# Fitting a minibinder to a weevil odorant binding protein

A phenylalanine at the end of a helix marks one side of the modelled binding site on odorant binding protein 25 from *Cylas formicarius*. A starting minibinder of 80 residues rested a serine against that ring. Everything said here about binding, structures and outcomes alike, was predicted by computer rather than measured.

Target sequence: MKILLAVAYLMASVYAETLTPEELSKFKKIREQCMQETAVDPALVKKMQQHQFDEKLKDFLFCTYTRLGYQNEAGEIQGENVKALIARKFNKELADQAEMLCFKMKNTPQDTALAVSKCLCEHAPKDANFDDLF

Starting binder: SNGLTPEERRTKRTFLLLFLKSYQADYRRTRRLGRQAMRLMRDNGVDPRIQRFVARFFARAMNEPLRHIRRTLADLREVS

Folding the sequences together gives this model.
């Protein structure tokens, strides 16, 4: 029994998630709801996970950002919430740098959500996994 | 790489160094867990073929992201 637990912990460490099971379930529900509400093409969401961003993603991203607490309804970036998650996933220094460079308001809340997501992925390694953030 | 200003290259390099720091911390943590798991398997007489499989899987999974990011950092250095 302990051997199987040790192997399971090692495998989980390699594939570790930033979110708890409860948080991940809530995130997946929000993602699905926002895909349905904005009618975004699922192929574009998949390309986004490969760091490829289409302008048609902006409504979907705003929907998820609002429900995840990254933006309020006025479109204001909730910087402490976003930094806390980046720091949890990576480190505090990266979160601070991301805030300085990427947390910039655009003309619309939808453009803001797209721009923040694109900025984070653009400065990340190409294989960086942001699937549990947006 | 092509089309980046020197300032943009420096910014991207700074970000990648911070990602590398995060990946190295993850590697160290997982390596400690891996050593513990390997000791447990050895002490309980687990089939050596299973032990080798787990060790190879761990090494491959943990080293590939580090190699990739270091290659990217090297490429960014060459243009300045």
């Amino acid at each position: 029994m302990k051997i199987l637990l040790a192997v399971a912990y090692l495998m989980a460490s390699v594939y570790a998630e930033t979110l708890t099971p409860e948080e991940l379930s809530k995130f997946k529900k929000i993602r699905e709801q926002c895909m349905q509400e904005t009618a975004v093409d699922p192929a574009l969401v998949k390309k986004m996970q490969q760091h490829q961003f289409d302008e048609k993603l902006k409504d979907f991203l705003f929907c998820t950002y609002t429900r995840l607490g990254y933006q309020n309804e006025a479109g204001e970036i909730q910087g402490e919430n976003v930094k806390a998650l980046i720091a949890r996933k990576f480190n505090k220094e990266l979160a601070d740098q991301a805030e300085m460079l990427c947390f910039k308001m655009k003309n619309t809340p939808q453009d803001t959500a797209l721009a923040v997501s694109k900025c984070l992925c653009e400065h990340a390694p190409k294989d960086a996994n942001f699937d549990d953030l947006f | 790489s092509n089309g980046l200003t020197p300032e943009e290259r420096r910014t991207k390099r700074t970000f990648l160094l911070l990602f590398l720091k995060s990946y190295q911390a993850d590697y160290r943590r997982t390596r400690r867990l891996g050593r513990q798991a390997m000791r447990l398997m050895r002490d309980n007489g687990v089939d050596p073929r299973i032990q080798r499989f787990v060790a190879r899987f761990f090494a491959r999974a943990m080293n590939e992201p580090l190699r990739h990011i270091r290659r990217t950092l090297a490429d960014l250095r060459e243009v300045s």

The phenylalanine, target F90, formed a hydrophobic patch with L94, A124, P125 and F130, which the binder's first helix covered. Both binder helices also met the target's N-terminal helix. Each mutant was made from the best binder so far, called the baseline, and compared with it. Mutated positions always refer to the binder.

## The F90 patch and the N-terminal helix

The first mutant combined S to Q at position 22 with F to W at position 57. The serine had touched target F90, and the phenylalanine target M11. The calculation strongly disfavored the pair and could not place the binder with confidence. Both replacements are larger, so crowding was plausible, though either could have been responsible.

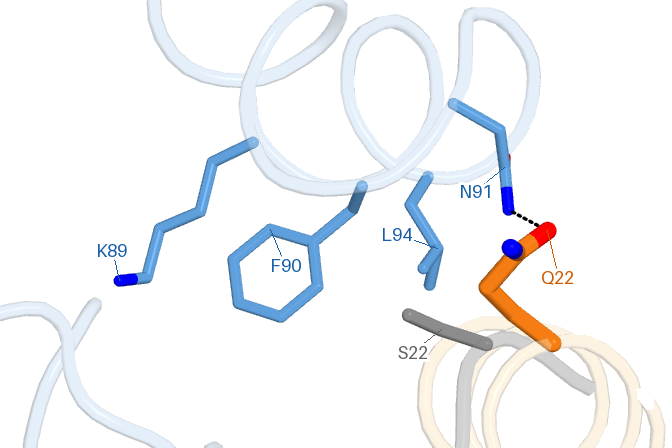
S to Q at binder position 22, with the old side chain in gray, the new one in orange, and target K89, F90, N91 and L94 in blue. Only one of the repeated predictions is pictured each time, with dashes for its possible hydrogen bonds; the discussion ignores those that don't recur across predictions.

Next came L to K at position 33 and Q to L at position 36. The leucine had only grazed target S13, and the glutamine had no lasting partner. This mutant was strongly favored and became the baseline. Both new side chains lay against target L10, and the lysine hydrogen bonded to the backbone and side chain of target S13. Binder V46 and V54 also gained contacts along that helix. Lysine's greasy stem and polar tip probably suited this mixed surface, but the credit belonged to the pair.

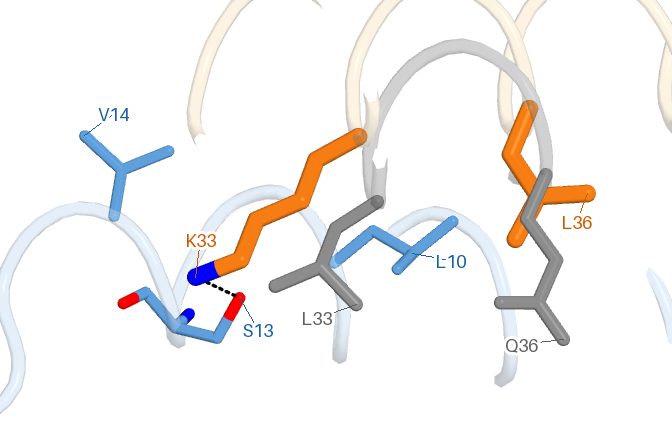
L to K at position 33 and Q to L at position 36, beside target L10, S13 and V14.

F to R at position 19 was then paired with L to F at position 36. Binder F19 had touched all five residues of the target's F90 patch, while binder L36 had touched target L10. The result was heavily disfavored, and no reliable binding arrangement emerged. Burying a charge in a hydrophobic patch was a likely cost, although the bulkier ring at 36 may also have contributed.

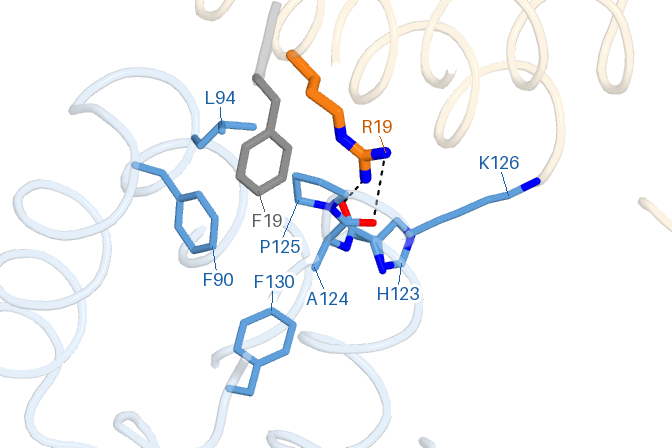
F to R at position 19, among target F90, L94, A124, P125 and F130.

## Around target S13, M11 and E93

K to D at position 33 replaced the lysine that spanned target L10 and S13. The calculation disfavored it. Aspartate hydrogen bonded to target Y9 and S13 but no longer touched L10, and binder A37 and M41 lost target V7. The new hydrogen bonds apparently did not make up for the lost hydrophobic packing.

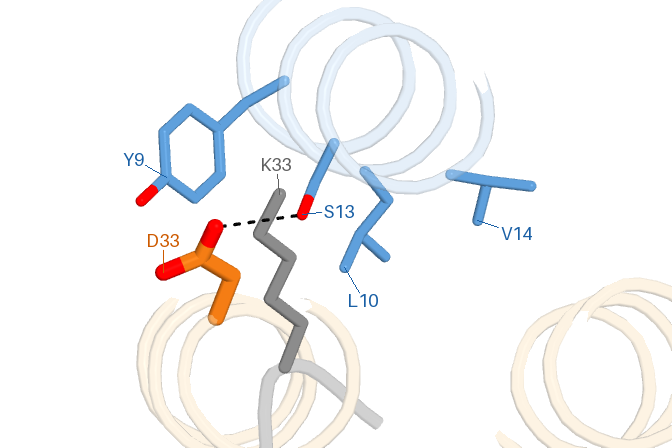
K to D at position 33, with target Y9, L10, S13 and V14.

K to E at position 33 put a longer acid in place of the same link to target L10 and S13. This one was strongly disfavored. Glutamate touched target Y9 and S13, hydrogen bonding only to Y9. Giving up both the L10 packing and the S13 bonds may explain why it fared worse than aspartate.

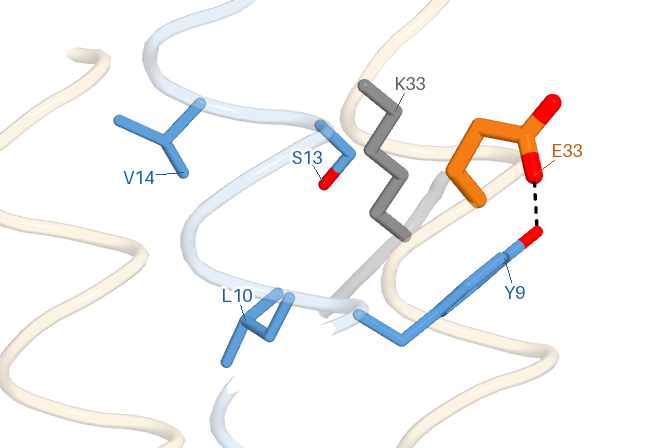
K to E at position 33, with target Y9, L10, S13 and V14.

On the second helix, F to I at position 57 removed a ring that had rested on target M11 and Y15. The mutant was disfavored. Isoleucine found no consistent partner, and binder K33 lost its hold on target L10 and S13. The shorter, branched side chain probably lacked the ring's reach.

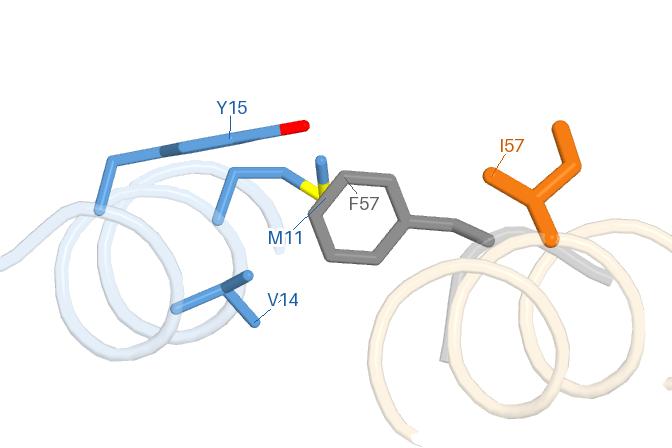
F to I at position 57, near target M11, V14 and Y15.

Another mutant joined K to Q at position 21 with I to M at position 50. The lysine had formed a salt bridge with target E93, and the isoleucine had brushed target L4. The calculation disfavored this combination by a wide margin. Methionine reached target I3, but glutamine made no stable contact, and binder K33 slipped off target L10. The missing salt bridge was one possible cause, inseparable here from the methionine's effect.

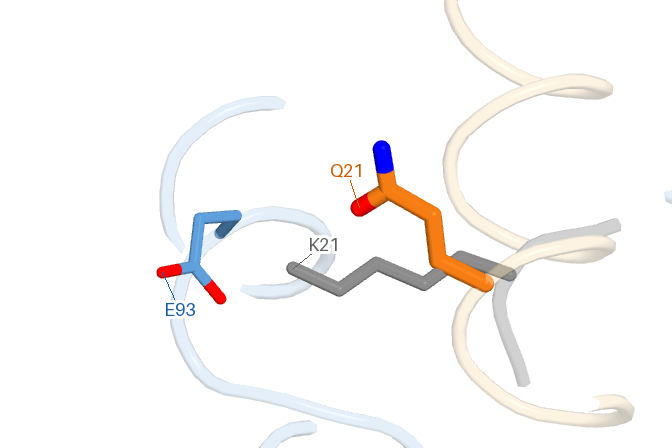
K to Q at position 21, with target E93.

K to T at position 33 exchanged the lysine on target L10 and S13 for a small polar residue. It was disfavored by the calculation. Threonine touched only target Y9, while binder T30 and A37 lost target V14 and V7, respectively. Since threonine is neutral, negative charge alone seemed unlikely to explain the losses at this position.

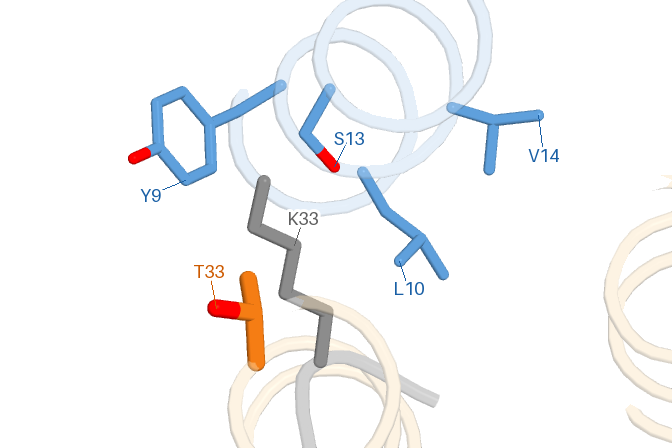
K to T at position 33, with target Y9, L10, S13 and V14.

K to Q at position 33 came together with F to T at position 58. The lysine had engaged target L10 and S13, and the phenylalanine had covered target L10, M11 and V14. The calculation had no clear preference, so the baseline stayed. Glutamine kept the L10 contact and an S13 hydrogen bond and added target Y9, while threonine only skimmed L10 and V14. Glutamine may have preserved the lysine's dual role, though the two mutations could also have offset each other.

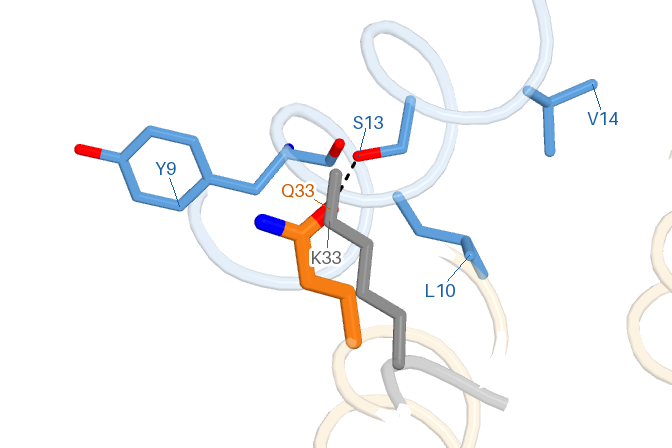
K to Q at position 33, with target Y9, L10, S13 and V14.

F to L at position 57 swapped the ring on target M11 and Y15 for an aliphatic side chain. The calculation disfavored the swap. Leucine scarcely reached M11, and binder K33 again lost target L10. Taken with the isoleucine result, this suggested that the position needed size or a flat aromatic face as well as hydrophobicity.

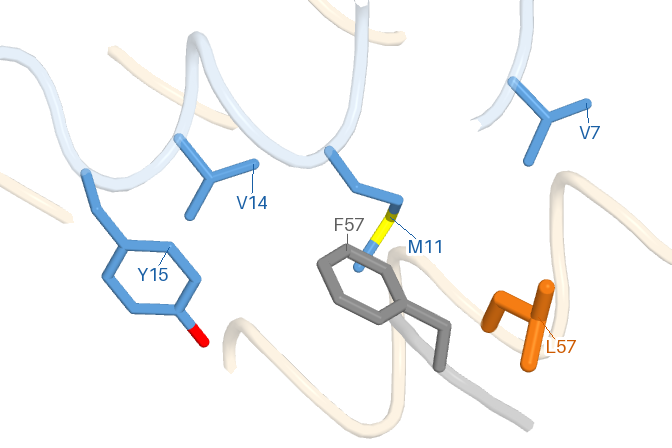
F to L at position 57, near target V7, M11, V14 and Y15.

## The H123 pocket and the surfaces beyond it

F to Y at position 15 added a hydroxyl to a binder ring nestled among target L94, Q97, A98, L101 and H123. The mutation was favored and was carried forward in the new baseline. Tyrosine kept those contacts, added target A124 and hydrogen bonded to the backbone of target L120. Binder H68 also gained a hydrogen bond to target D127. The likely benefit was a polar anchor acquired without sacrificing the ring's packing.

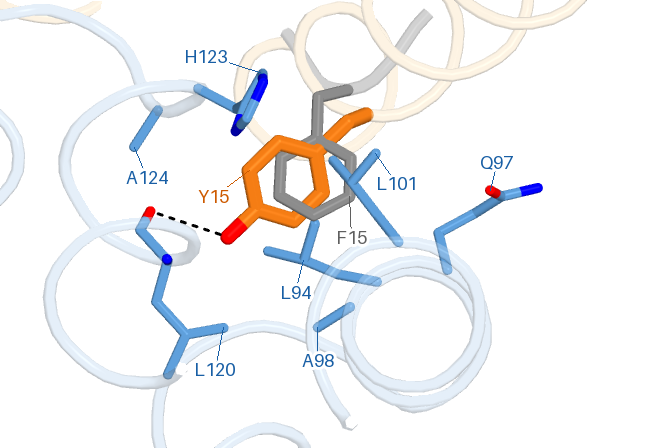
F to Y at binder position 15, among target L94, Q97, A98, L101, L120, H123 and A124.

D to A at position 43 was combined with R to Q at position 71. The aspartate had no regular target partner, while the arginine had lain against target K126 and D127, close to the lysine's like charge. This mutant was neither favored nor disfavored and was not kept. Alanine stayed off the target, and glutamine retained both contacts. Removing the apparent repulsion brought no evident gain in this pairing.

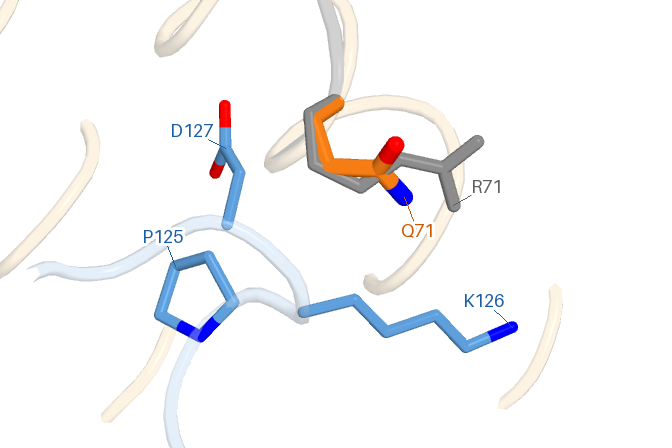
R to Q at position 71, beside target P125, K126 and D127.

The next pair was K to Y at position 21 and F to D at position 58. In this baseline the lysine only brushed target E93, whereas the phenylalanine covered target L10, M11 and V14. The calculation strongly disfavored the mutant. Neither new residue held a contact, and binder F53 lost target M11. A charge facing that greasy surface was a plausible cause, since neutral threonine had been tolerated in another pair, but the tyrosine could not be ruled out.

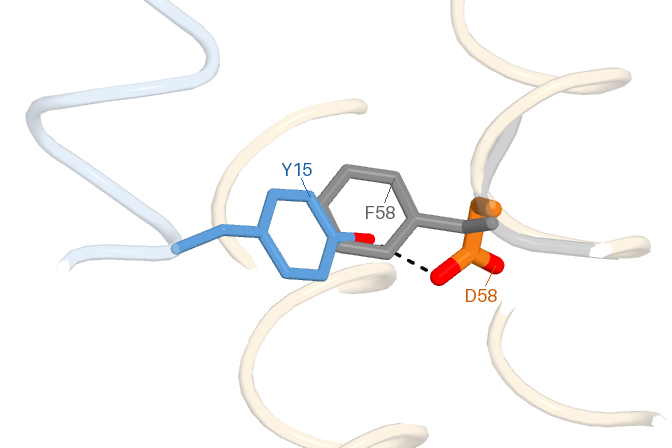
F to D at position 58, with target Y15 and the old binder laid onto the new pose.

T to Q at position 11 and T to L at position 30 replaced threonines that had touched target L101 and V14, respectively. Together they were strongly disfavored. Leucine still met V14, but glutamine left L101, and binder Y15 lost its bond to the target L120 backbone. Either larger side chain might have shifted how the first helix sat.

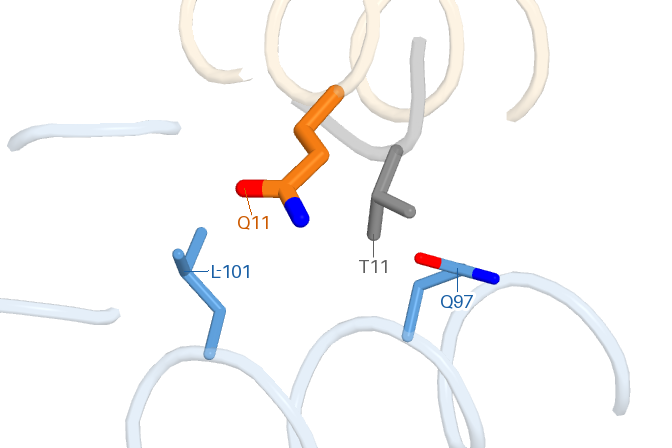
T to Q at position 11, near target Q97 and L101.

## The K126 loop and the surface around V14

K to L at position 12 accompanied H to K at position 68. The original lysine had made glancing contact with target H123, and the histidine had hydrogen bonded to target D127. The calculation rated the mutant about level with the baseline, which stood. Leucine settled against H123, while the new lysine only grazed target D127 and N129. Binder D75 gained a salt bridge to target K126 and binder T11 lost target L101, so gains and losses may have balanced.

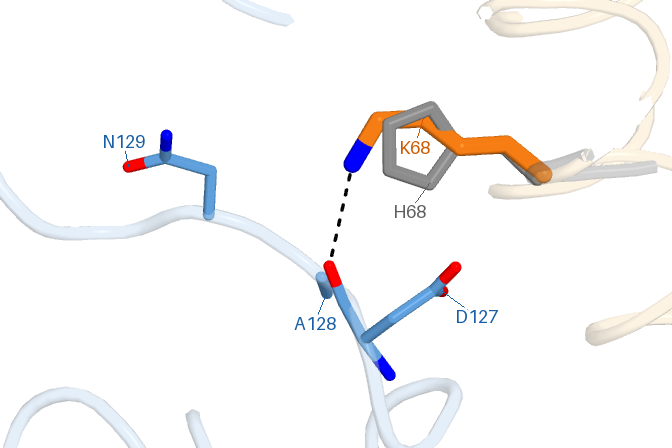
H to K at position 68, beside target D127, A128 and N129.

R to G at position 71 was paired with E to D at position 78. The arginine had touched target K126 and D127, and the glutamate had formed a salt bridge with K126. Neither mutant nor baseline was clearly favored, and the baseline remained. Glycine lost the contacts, while aspartate kept the bridge. Binder Y15 also lost its bond to target L120, and the contacts did not explain why these losses cost so little.

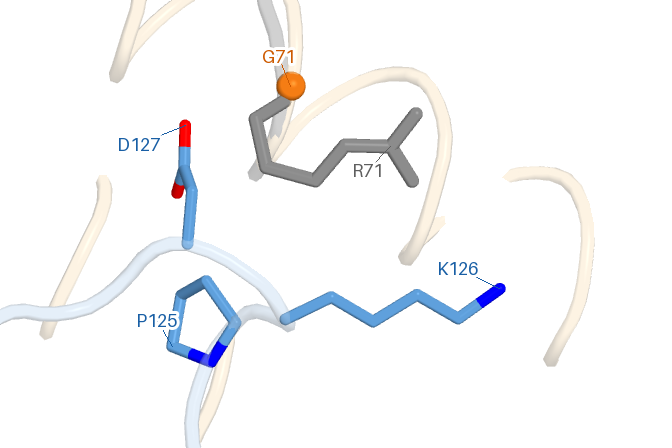
R to G at position 71, beside target P125, K126 and D127.

F to M at position 58 replaced the ring lying across target L10, M11 and V14. The calculation was essentially indifferent, and phenylalanine was retained. Methionine touched the same residues, suggesting that a flexible hydrophobic chain could stand in for the ring here.

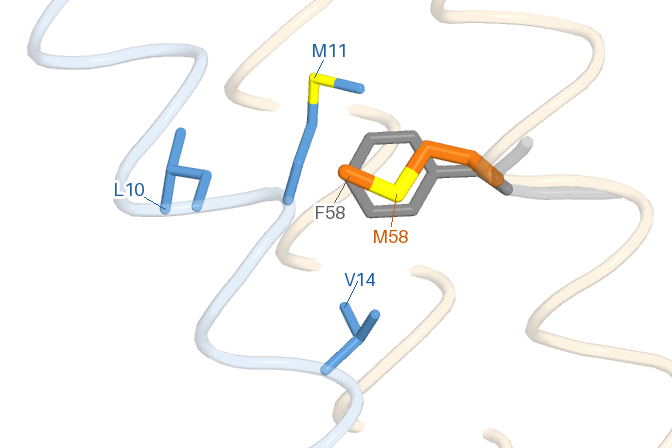
F to M at position 58, against target L10, M11 and V14.

R to Q at position 71 then appeared alone, replacing the arginine next to target K126 and D127. It was no more favored than the baseline and was left behind. Glutamine held both contacts, so the nearness of two positive charges had probably mattered little.

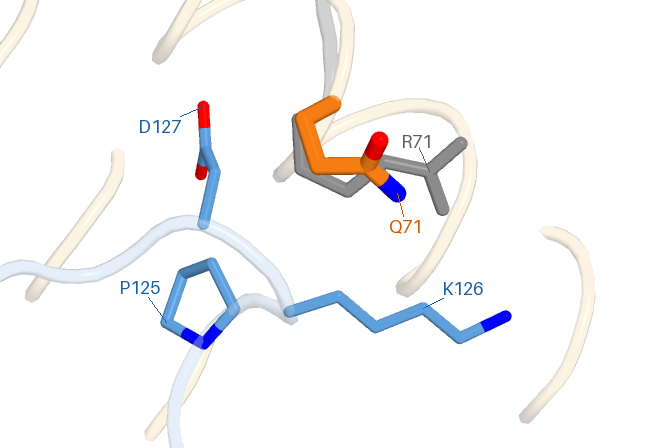
R to Q at position 71, with target P125, K126 and D127.

D to K at position 26 reversed the charge of a residue with no persistent target contact. The calculation favored neither version, leaving the baseline unchanged. Lysine formed a hydrogen bond to the backbone of target V14, perhaps too exposed to water to add much.

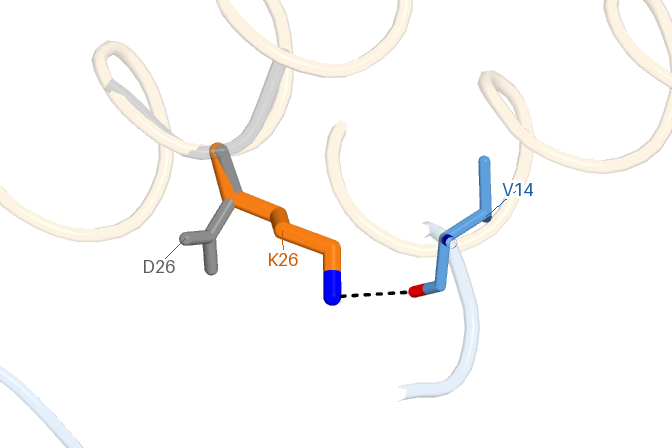
D to K at position 26, near target V14.

## The whole interface

The best design carried L to K at position 33, Q to L at position 36 and F to Y at position 15. The calculation strongly favored it over the starting binder and modelled its interface with confidence.

Final binder: SNGLTPEERRTKRTYLLLFLKSYQADYRRTRRKGRLAMRLMRDNGVDPRIQRFVARFFARAMNEPLRHIRRTLADLREVS

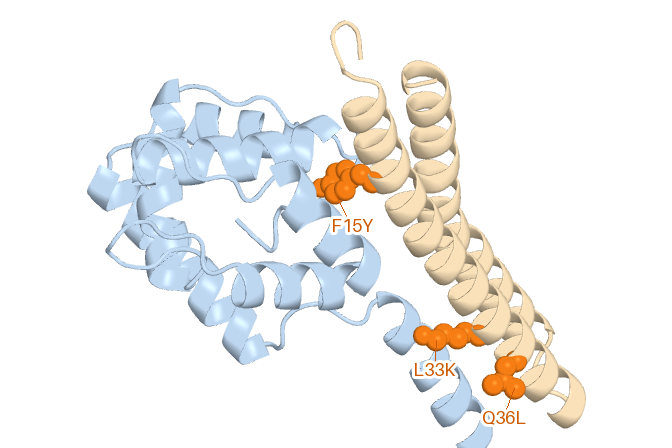
The final complex, with the target in pale blue, the binder in pale orange and side chains that differ from the start as orange spheres.

The predictions favored a binder that held two largely hydrophobic regions at once. Near target F90 and H123, that meant tyrosine at binder position 15, filling its pocket and reaching the backbone. Binder L16, L18 and F19 supplied the surrounding packing, although none was changed alone.

Along the target's N-terminal helix, they favored lysine at binder position 33 together with leucine at 36. Position 33 appeared to need a long side chain that could both cover target L10 and hydrogen bond to target S13. Binder position 57 did best with phenylalanine, while 58 accepted phenylalanine or methionine. Positions 68, 71 and 78, facing the target's charged loop, tolerated the changes tried.

For predicted binding, the choices to avoid were acids or threonine at binder position 33 and smaller aliphatic residues at 57. Paired mutants also warned, less directly, against charges at 19 or 58, where the binder faced the target's hydrophobic surfaces.